Scientist: This face of the bacterial toxin YoeB mixes aromatic and aliphatic side chains with charged loops and exposed backbone. How does a nanobody cover the greasy parts while giving the polar groups partners?

The target sequence is MISFRERAWDDYLFWQQTNKAIHKRINLLIKDIQRNPFEGIGKPEPLKYEFSGFWSRRIDDEHRLVYTFIDDNLIIVQCRYHY

The starting nanobody is EVQLLESGGGEVQPGGSLRLSCAASGFTISSNAMSWYRQAPGKQREWVSTIYQFDFTDYAESVKGRFTISRDNAKNTLYLQMSSLRAEDTAVYYCATISFEDSGPYFGVKTYWGQGTLVTVKP

The two are predicted to dock like this:
């Protein structure tokens, strides 16, 4: 039901090892996305232009959680830095 | 296998209307984000509109208020209703969806495209 693409998994493991607060924030965002895909915490917004089809939630000022749904499966494509 | 087939293009006078269709197979359009893009001669392909699950919609500013994206889930078909057409809307219009390819580099996210349908707005 939840899949991390390779970059997003590397990002996730990075946070798990280096910053517990950010790791916890990402977990809260993912839980909220599962409940409310396009509304909720982290200022959800659809990406535009060449990134259309993806959504973002704010982890903090610098970092974004970027996701989409393919065949109703939640796909995390990035959770470190900005797109 | 994902297949997208656009239709409904043609010639139209300024201010006129057209409805484009995109028949999808190999996946369920209600479970995926579906988009329209367009490419005018000599220009880069540009995003027009996307419909998400639960019929959340988004539009490029240049078409907002004039174009409406929609879908018929029973027919697995995406639509773009275009109105108040202008010469600058002349382009090949493409239906698109995001899919993953598990082969290749870390960025296995791909946009899959149809063949396109030509819309010409006469001067």
């Amino acid at each position: 039901m939840i899949s991390f693409r390779e970059r997003a998994w590397d990002d996730y493991l990075f946070w798990q090892q280096t910053n517990k607060a950010i790791h916890k924030r990402i977990n809260l965002l993912i839980k909220d996305i599962q409940r409310n895909p396009f509304e909720g915490i982290g200022k959800p917004e659809p990406l535009k232009y060449e990134f259309s089809g993806f959504w973002s939630r704010r982890i903090d000022d610098e970092h974004r959680l970027v996701y989409t749904f393919i065949d109703d499966n939640l796909i995390i494509v990035q959770c470190r830095y900005h797109y | 296998e994902v297949q997208l087939l656009e239709s409904g293009g043609g010639e139209v006078q300024p201010g006129g209307s057209l409805r484009l269709s995109c028949a999808a197979s190999g996946f369920t359009i209600s479970s995926n984000a579906m988009s329209w893009y367009r490419q005018a001669p000599g220009k880069q392909r540009e995003w027009v509109s996307t419909i998400y699950q639960f019929d959340f919609t988004d539009y490029a500013e240049s078409v907002k208020g004039r174009f409406t994206i929609s879908r018929d889930n029973a027919k697995n078909t995406l639509y773009l209703q275009m109105s108040s057409l202008r010469a600058e809307d002349t382009a090949v219009y493409y239906c698109a969806t995001i899919s993953f390819e598990d082969s290749g580099p870390y960025f296995g996210v791909k946009t899959y495209w149809g063949q396109g349908t030509l819309v010409t707005v006469k001067p």

Colleague: We can compare each variant with the running best, numbering residues sequentially along each chain rather than by an antibody scheme. All structures and outcomes here are computed, not measured, and real binding may differ.

Scientist: In the binder's CDR1 loop, Ala33 only grazes target Gly53. Is the binder improved by Ala33Gln?

Colleague: It appears not; predicted binding is about the same. Glutamine hydrogen-bonds to the backbone of target Phe4, but with the binder in a different pose. Alanine stays.

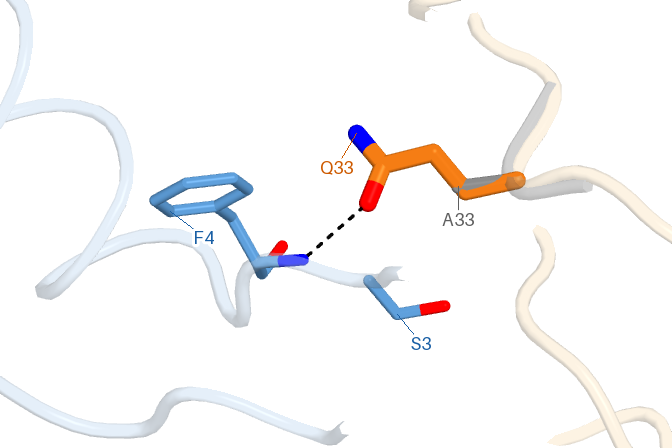
Ala33Gln near target Ser3 and Phe4, with the old binder laid onto the new pose, the old side chain gray, the new one orange and target residues blue. Each close-up shows one of several predicted models, with close polar atoms joined by dashes; the text follows the consensus of the predictions, so the two can differ.

Scientist: Binder Tyr106, in CDR3, brushes target Glu6 and Arg7. Would you expect Tyr106Asp to loosen the hold?

Colleague: Yes, the predicted hold loosens greatly, and no reliable pose emerges. Such faint contacts don't explain so large a loss.

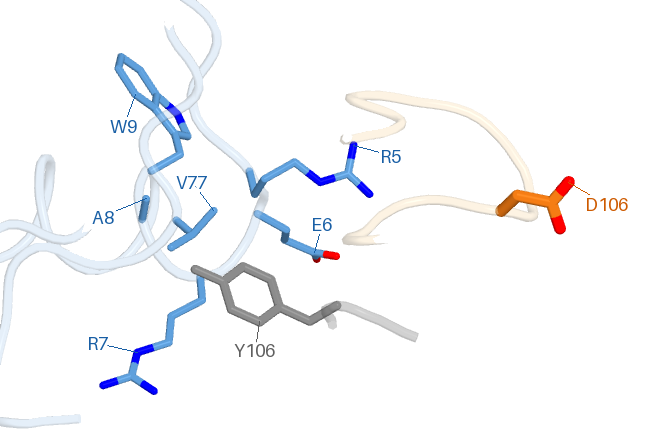
Tyr106Asp laid onto the earlier pose, near target Arg5, Glu6 and Arg7.

Scientist: Binder Phe100, also in CDR3, rests against target Arg5, Ile70 and Ile75. Does Phe100Met reduce binding?

Colleague: No, modelled binding holds. Methionine retains both isoleucine contacts, suggesting that they don't require a ring, while binder Asn32 loses a hydrogen bond to target Asp71. With no gain, phenylalanine stays.

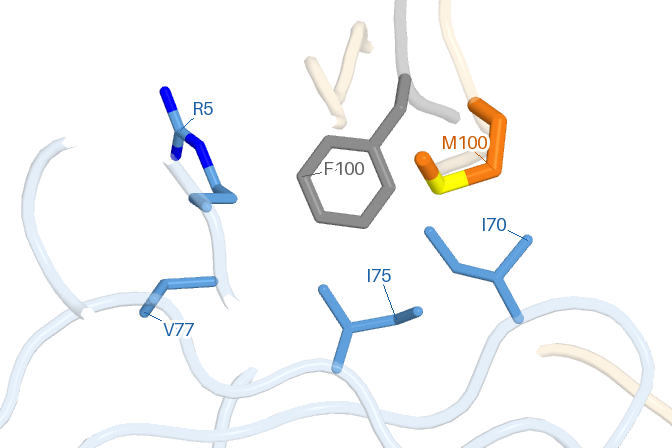
Phe100Met beside target Arg5, Ile70 and Ile75.

Scientist: Binder Asn32, in CDR1, hydrogen-bonds to both backbone and side chain of target Asp71. Does Asn32Phe favour or disfavour binding?

Colleague: It disfavours predicted binding, leaving the pose uncertain. A phenyl ring cannot replace those bonds and probably makes a poor neighbour for a carboxylate.

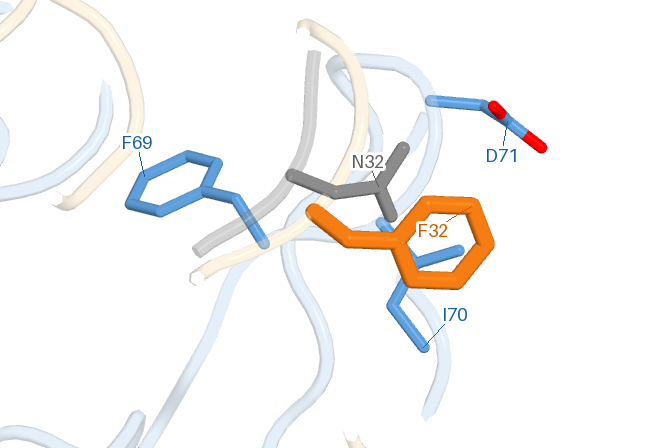
Asn32Phe beside target Phe69, Ile70 and Asp71.

Scientist: In CDR2, binder Tyr52 nestles against target Phe38, Pro46, Gly53 and Trp55, hydrogen-bonding to the glycine's backbone. Is Tyr52His an improvement?

Colleague: It appears not; computed binding worsens, without a dependable pose. The smaller ring may be unable to cover that patch and reach the backbone.

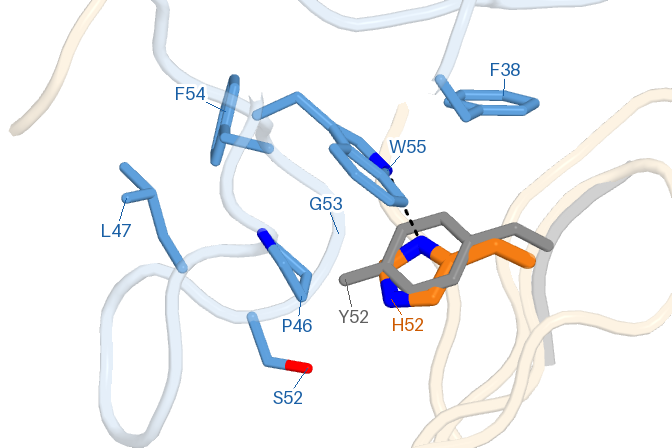
Tyr52His among target Phe38, Pro46, Gly53 and Trp55.

Scientist: Binder Phe56, in the same loop, leans on target Trp55. Would you expect Phe56Thr to loosen the hold?

Colleague: Yes, it is predicted to loosen. The placement is unclear, but threonine presumably offers too little nonpolar surface to the tryptophan.

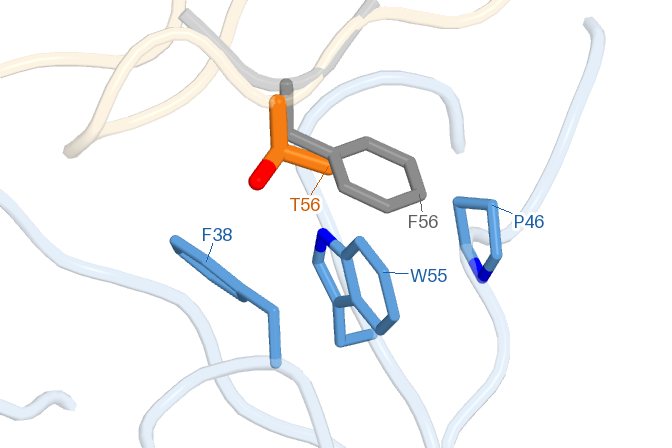
Phe56Thr near target Phe38, Pro46 and Trp55.

Scientist: Back at binder Asn32, the partner of target Asp71, does Asn32Asp reduce binding?

Colleague: Yes, predicted binding falls sharply, and the pose is unresolved. The shape hardly changes, so repulsion between two carboxylates is the likely cause.

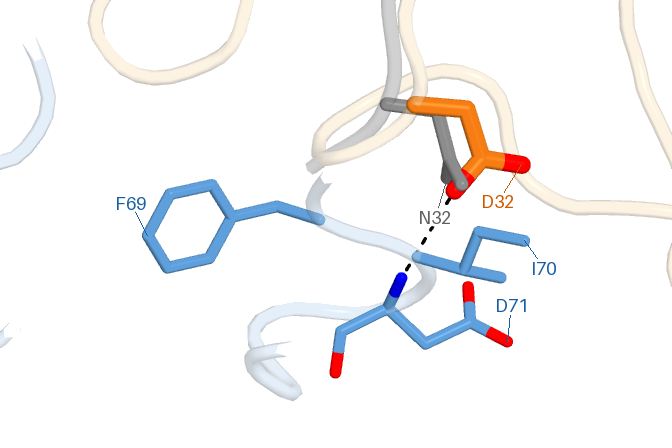
Asn32Asp beside target Ile70 and Asp71.

Scientist: Tyr52Thr replaces the binder ring lying against target Phe38 and Trp55. Is that favourable or unfavourable?

Colleague: It is strongly unfavourable in the prediction, with no trustworthy pose. Threonine has a hydroxyl too, but is probably too short to reproduce tyrosine's bond or packing.

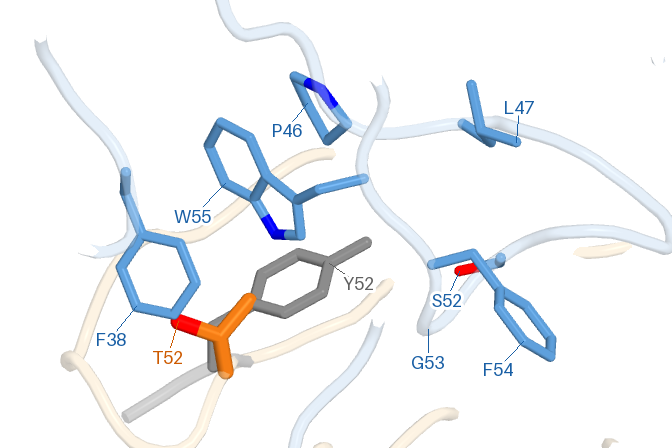
Tyr52Thr laid onto the earlier pose, among target Phe38, Gly53 and Trp55.

Scientist: Binder Val109, in CDR3, contacts target Phe54. Is the binder improved by Val109Ile?

Colleague: It appears so; predicted binding improves, and this variant replaces the start as the running best. Isoleucine meets target Arg5 and Ile70 instead, its extra carbon perhaps extending its reach across the surface.

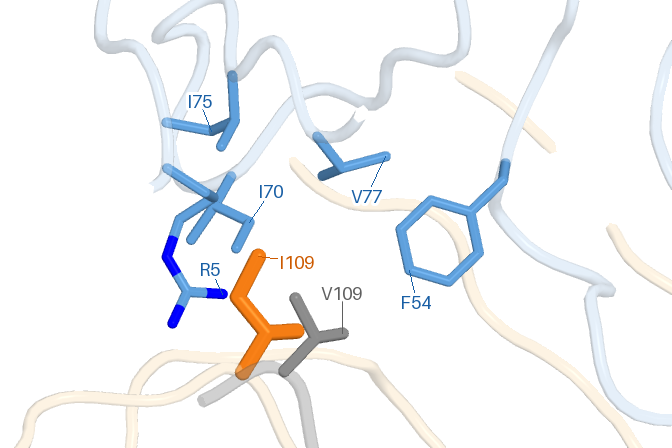
Val109Ile among target Arg5, Phe54 and Ile70.

Scientist: Binder Phe100 now lies against target Ile70 and Ile75. Would Phe100Pro loosen the hold?

Colleague: No, the modelled hold is about unchanged. Proline touches target Ile70, and its backbone hydrogen-bonds to target Arg5. Binder Ile98 trades target Gly53 for Thr68 and Ile70, while binder Tyr106 reaches target Glu50. Gains and losses may cancel, and phenylalanine stays.

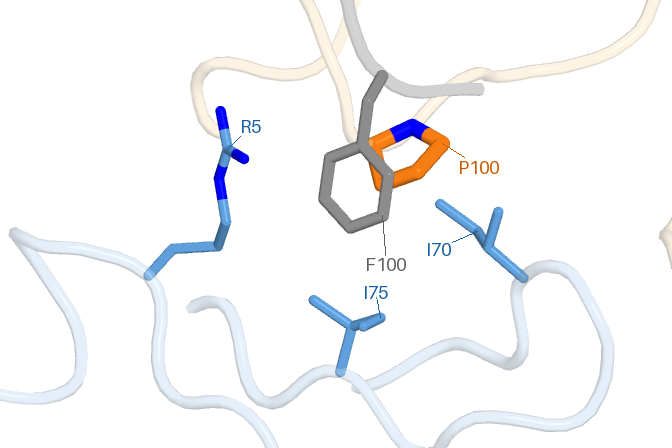
Phe100Pro beside target Arg5, Ile70 and Ile75.

Scientist: Binder Ala33 now skims target Gly53 and Phe69. Does Ala33Pro reduce binding?

Colleague: No, it increases predicted binding and is carried forward. Proline settles on target Gly53 and binder Ile98 gains target Thr68, although binder Asn32 loses its bond to the side chain of target Asp71. The compact ring may fill space beside the glycine while stiffening CDR1.

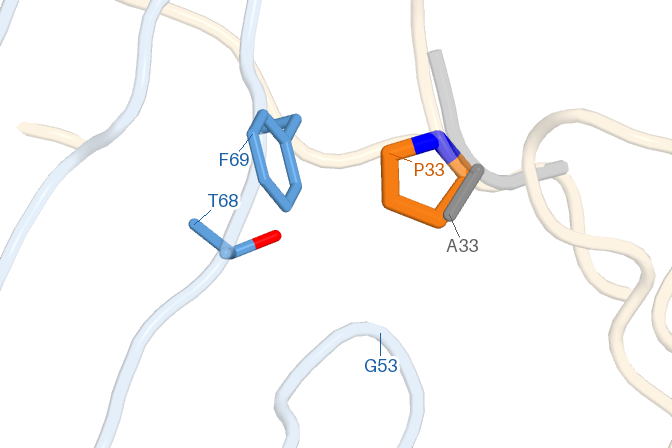
Ala33Pro near target Gly53, Thr68 and Phe69.

Scientist: That leaves binder Asn32 bonded only to the backbone of target Asp71. Does Asn32Arg favour or disfavour binding?

Colleague: It favours computed binding and joins the running best. Arginine lies along target Ile70 and Asp71, forming a salt bridge with the latter. Binder Ser31 exchanges hydrogen bonds to target Asp72 for one to Asp71, and binder Gln53 bonds to the backbone of target Phe69. Charge pairing likely helps, which fits the losses with neutral phenylalanine and, more severely, negative aspartate.

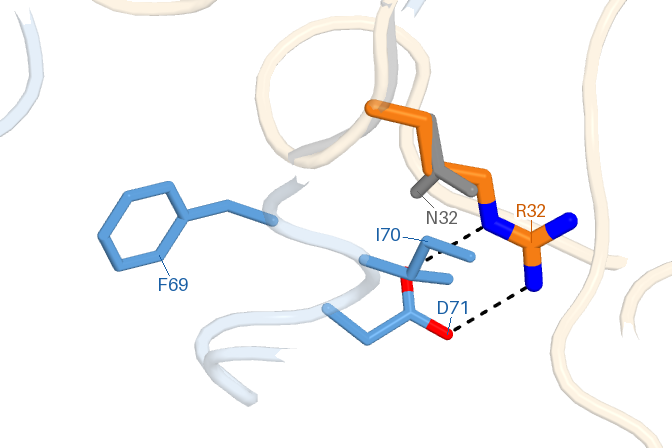
Asn32Arg beside target Phe69, Ile70 and Asp71.

Scientist: Binder Phe107, in CDR3, sits against target Ser3. Is the binder improved by Phe107Gln?

Colleague: It appears not; predicted binding worsens. Glutamine scarcely reaches target Arg5, and contacts shift in the other binding loops. Lost hydrophobic bulk may matter, though the serine contact alone hardly explains it.

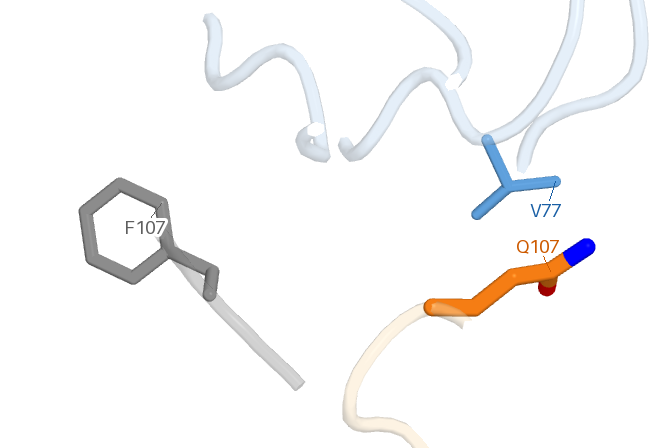
Phe107Gln near target Val77, with the old binder laid onto the new pose.

Scientist: Binder Pro33 rests on target Gly53. Would you expect Pro33Arg to loosen the hold?

Colleague: Yes, the expected hold is far weaker, with no settled pose. A long side chain probably fits badly here, which might also be why glutamine comes with a different pose.

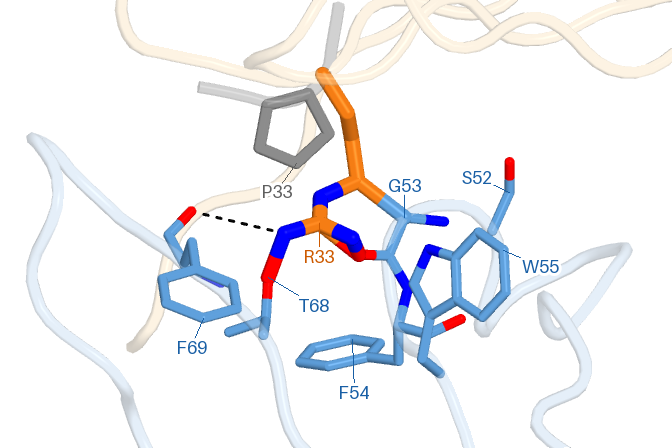
Pro33Arg among target Gly53, Phe54, Thr68 and Phe69.

Scientist: Binder Tyr52 still spans target Phe38, Pro46, Gly53 and Trp55. Does Tyr52Leu reduce binding?

Colleague: Yes, modelled binding drops steeply. Leucine keeps target Gly53 and Trp55 but loses Phe38, Pro46 and the backbone hydrogen bond. New contacts elsewhere, including binder Phe107 on target Val77, don't compensate. Hydrophobicity alone seems insufficient.

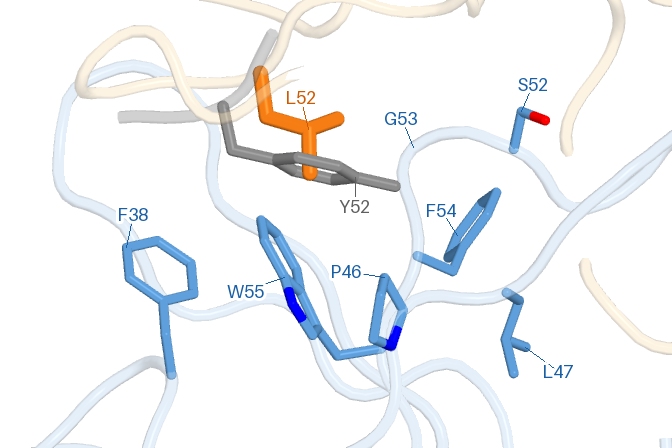
Tyr52Leu among target Phe38, Pro46, Gly53 and Trp55.

Scientist: Tyr52Asn puts an amide in place of that same tyrosine, with its bond to target Gly53. Does this help or hinder?

Colleague: It greatly hinders predicted binding, and the binder cannot be placed with confidence. The position seems to need ring, reach and hydrogen bonding together.

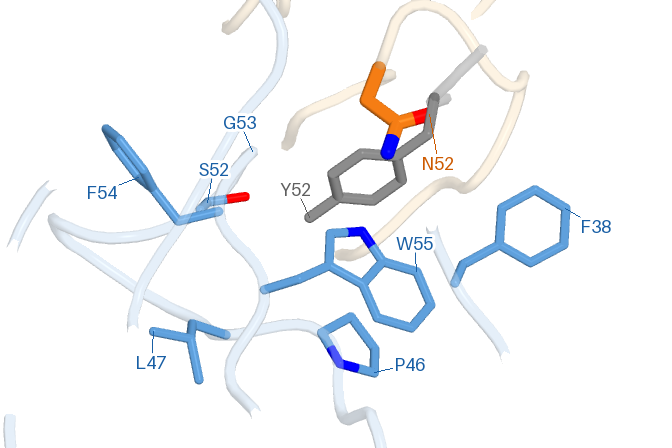
Tyr52Asn among target Phe38, Gly53 and Trp55.

Scientist: Binder Ile29, in CDR1, makes no consistent contact with the target. Is Ile29Val an improvement?

Colleague: It appears not; computed binding hardly changes. Valine also stays clear of the target, which likely explains the indifference despite small packing shifts elsewhere. Isoleucine remains.

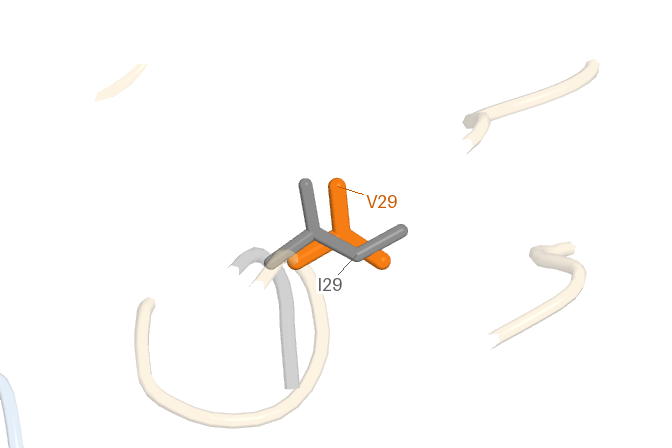
Ile29Val, with no target residue close enough to draw.

Scientist: Binder Phe100 now touches target Ser3, Ile70 and Ile75. Would Phe100Pro loosen the hold in this background?

Colleague: No, it tightens the predicted hold and is kept. Proline retains both isoleucine contacts and adds a backbone hydrogen bond to target Arg5. Binder Tyr106 gains target Glu50 and Phe51, and binder Phe107 gains target Leu47, suggesting that CDR3 seats better. The same mutation is neutral without Asn32Arg + Ala33Pro, so its benefit seems to depend on one or both.

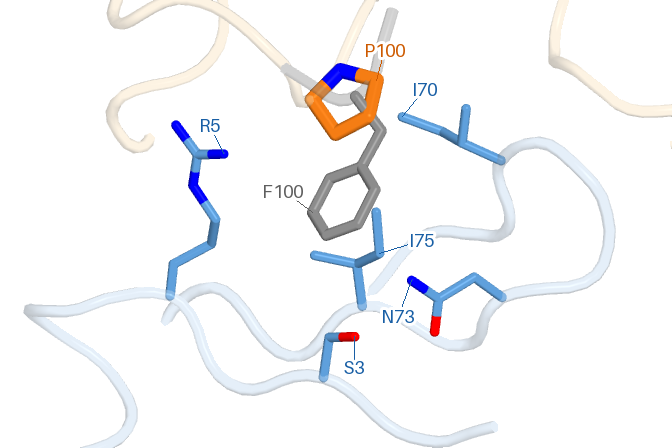
Phe100Pro near target Ser3, Arg5, Ile70 and Ile75.

Scientist: Which design is best overall?

Colleague: It carries Asn32Arg + Ala33Pro + Phe100Pro + Val109Ile, has a confidently modelled interface and is predicted to bind far better than the start.

Its sequence is EVQLLESGGGEVQPGGSLRLSCAASGFTISSRPMSWYRQAPGKQREWVSTIYQFDFTDYAESVKGRFTISRDNAKNTLYLQMSSLRAEDTAVYYCATISPEDSGPYFGIKTYWGQGTLVTVKP

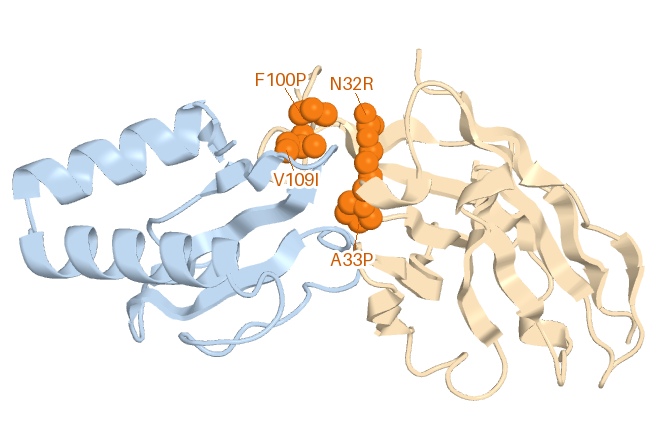
The final complex, with the target pale blue, the binder pale orange and side chains differing from the start as orange spheres.

Scientist: So what does this target want from a binder?

Colleague: The predictions favour aromatics in CDR2: Tyr52 covering the patch around target Phe38 and Trp55 while bonding to backbone, with Phe56 alongside. In CDR1, they favour positive Arg32 facing target Asp71 and compact Pro33 over target Gly53.

With those in place, they favour binder Pro100 against target Ile70 and Ile75, and bulky Tyr106, Phe107 and Ile109 across the surface around target Phe51, Phe54 and Val77. Binder Tyr37, Trp47, Thr50 and Asp58 engage the target loop from Lys48 to Ser52, though no variant tests them.

The predictions argue against an acid or phenyl ring at binder position 32, arginine at 33, and trading the aromatics at 52, 56, 106 or 107 for smaller side chains.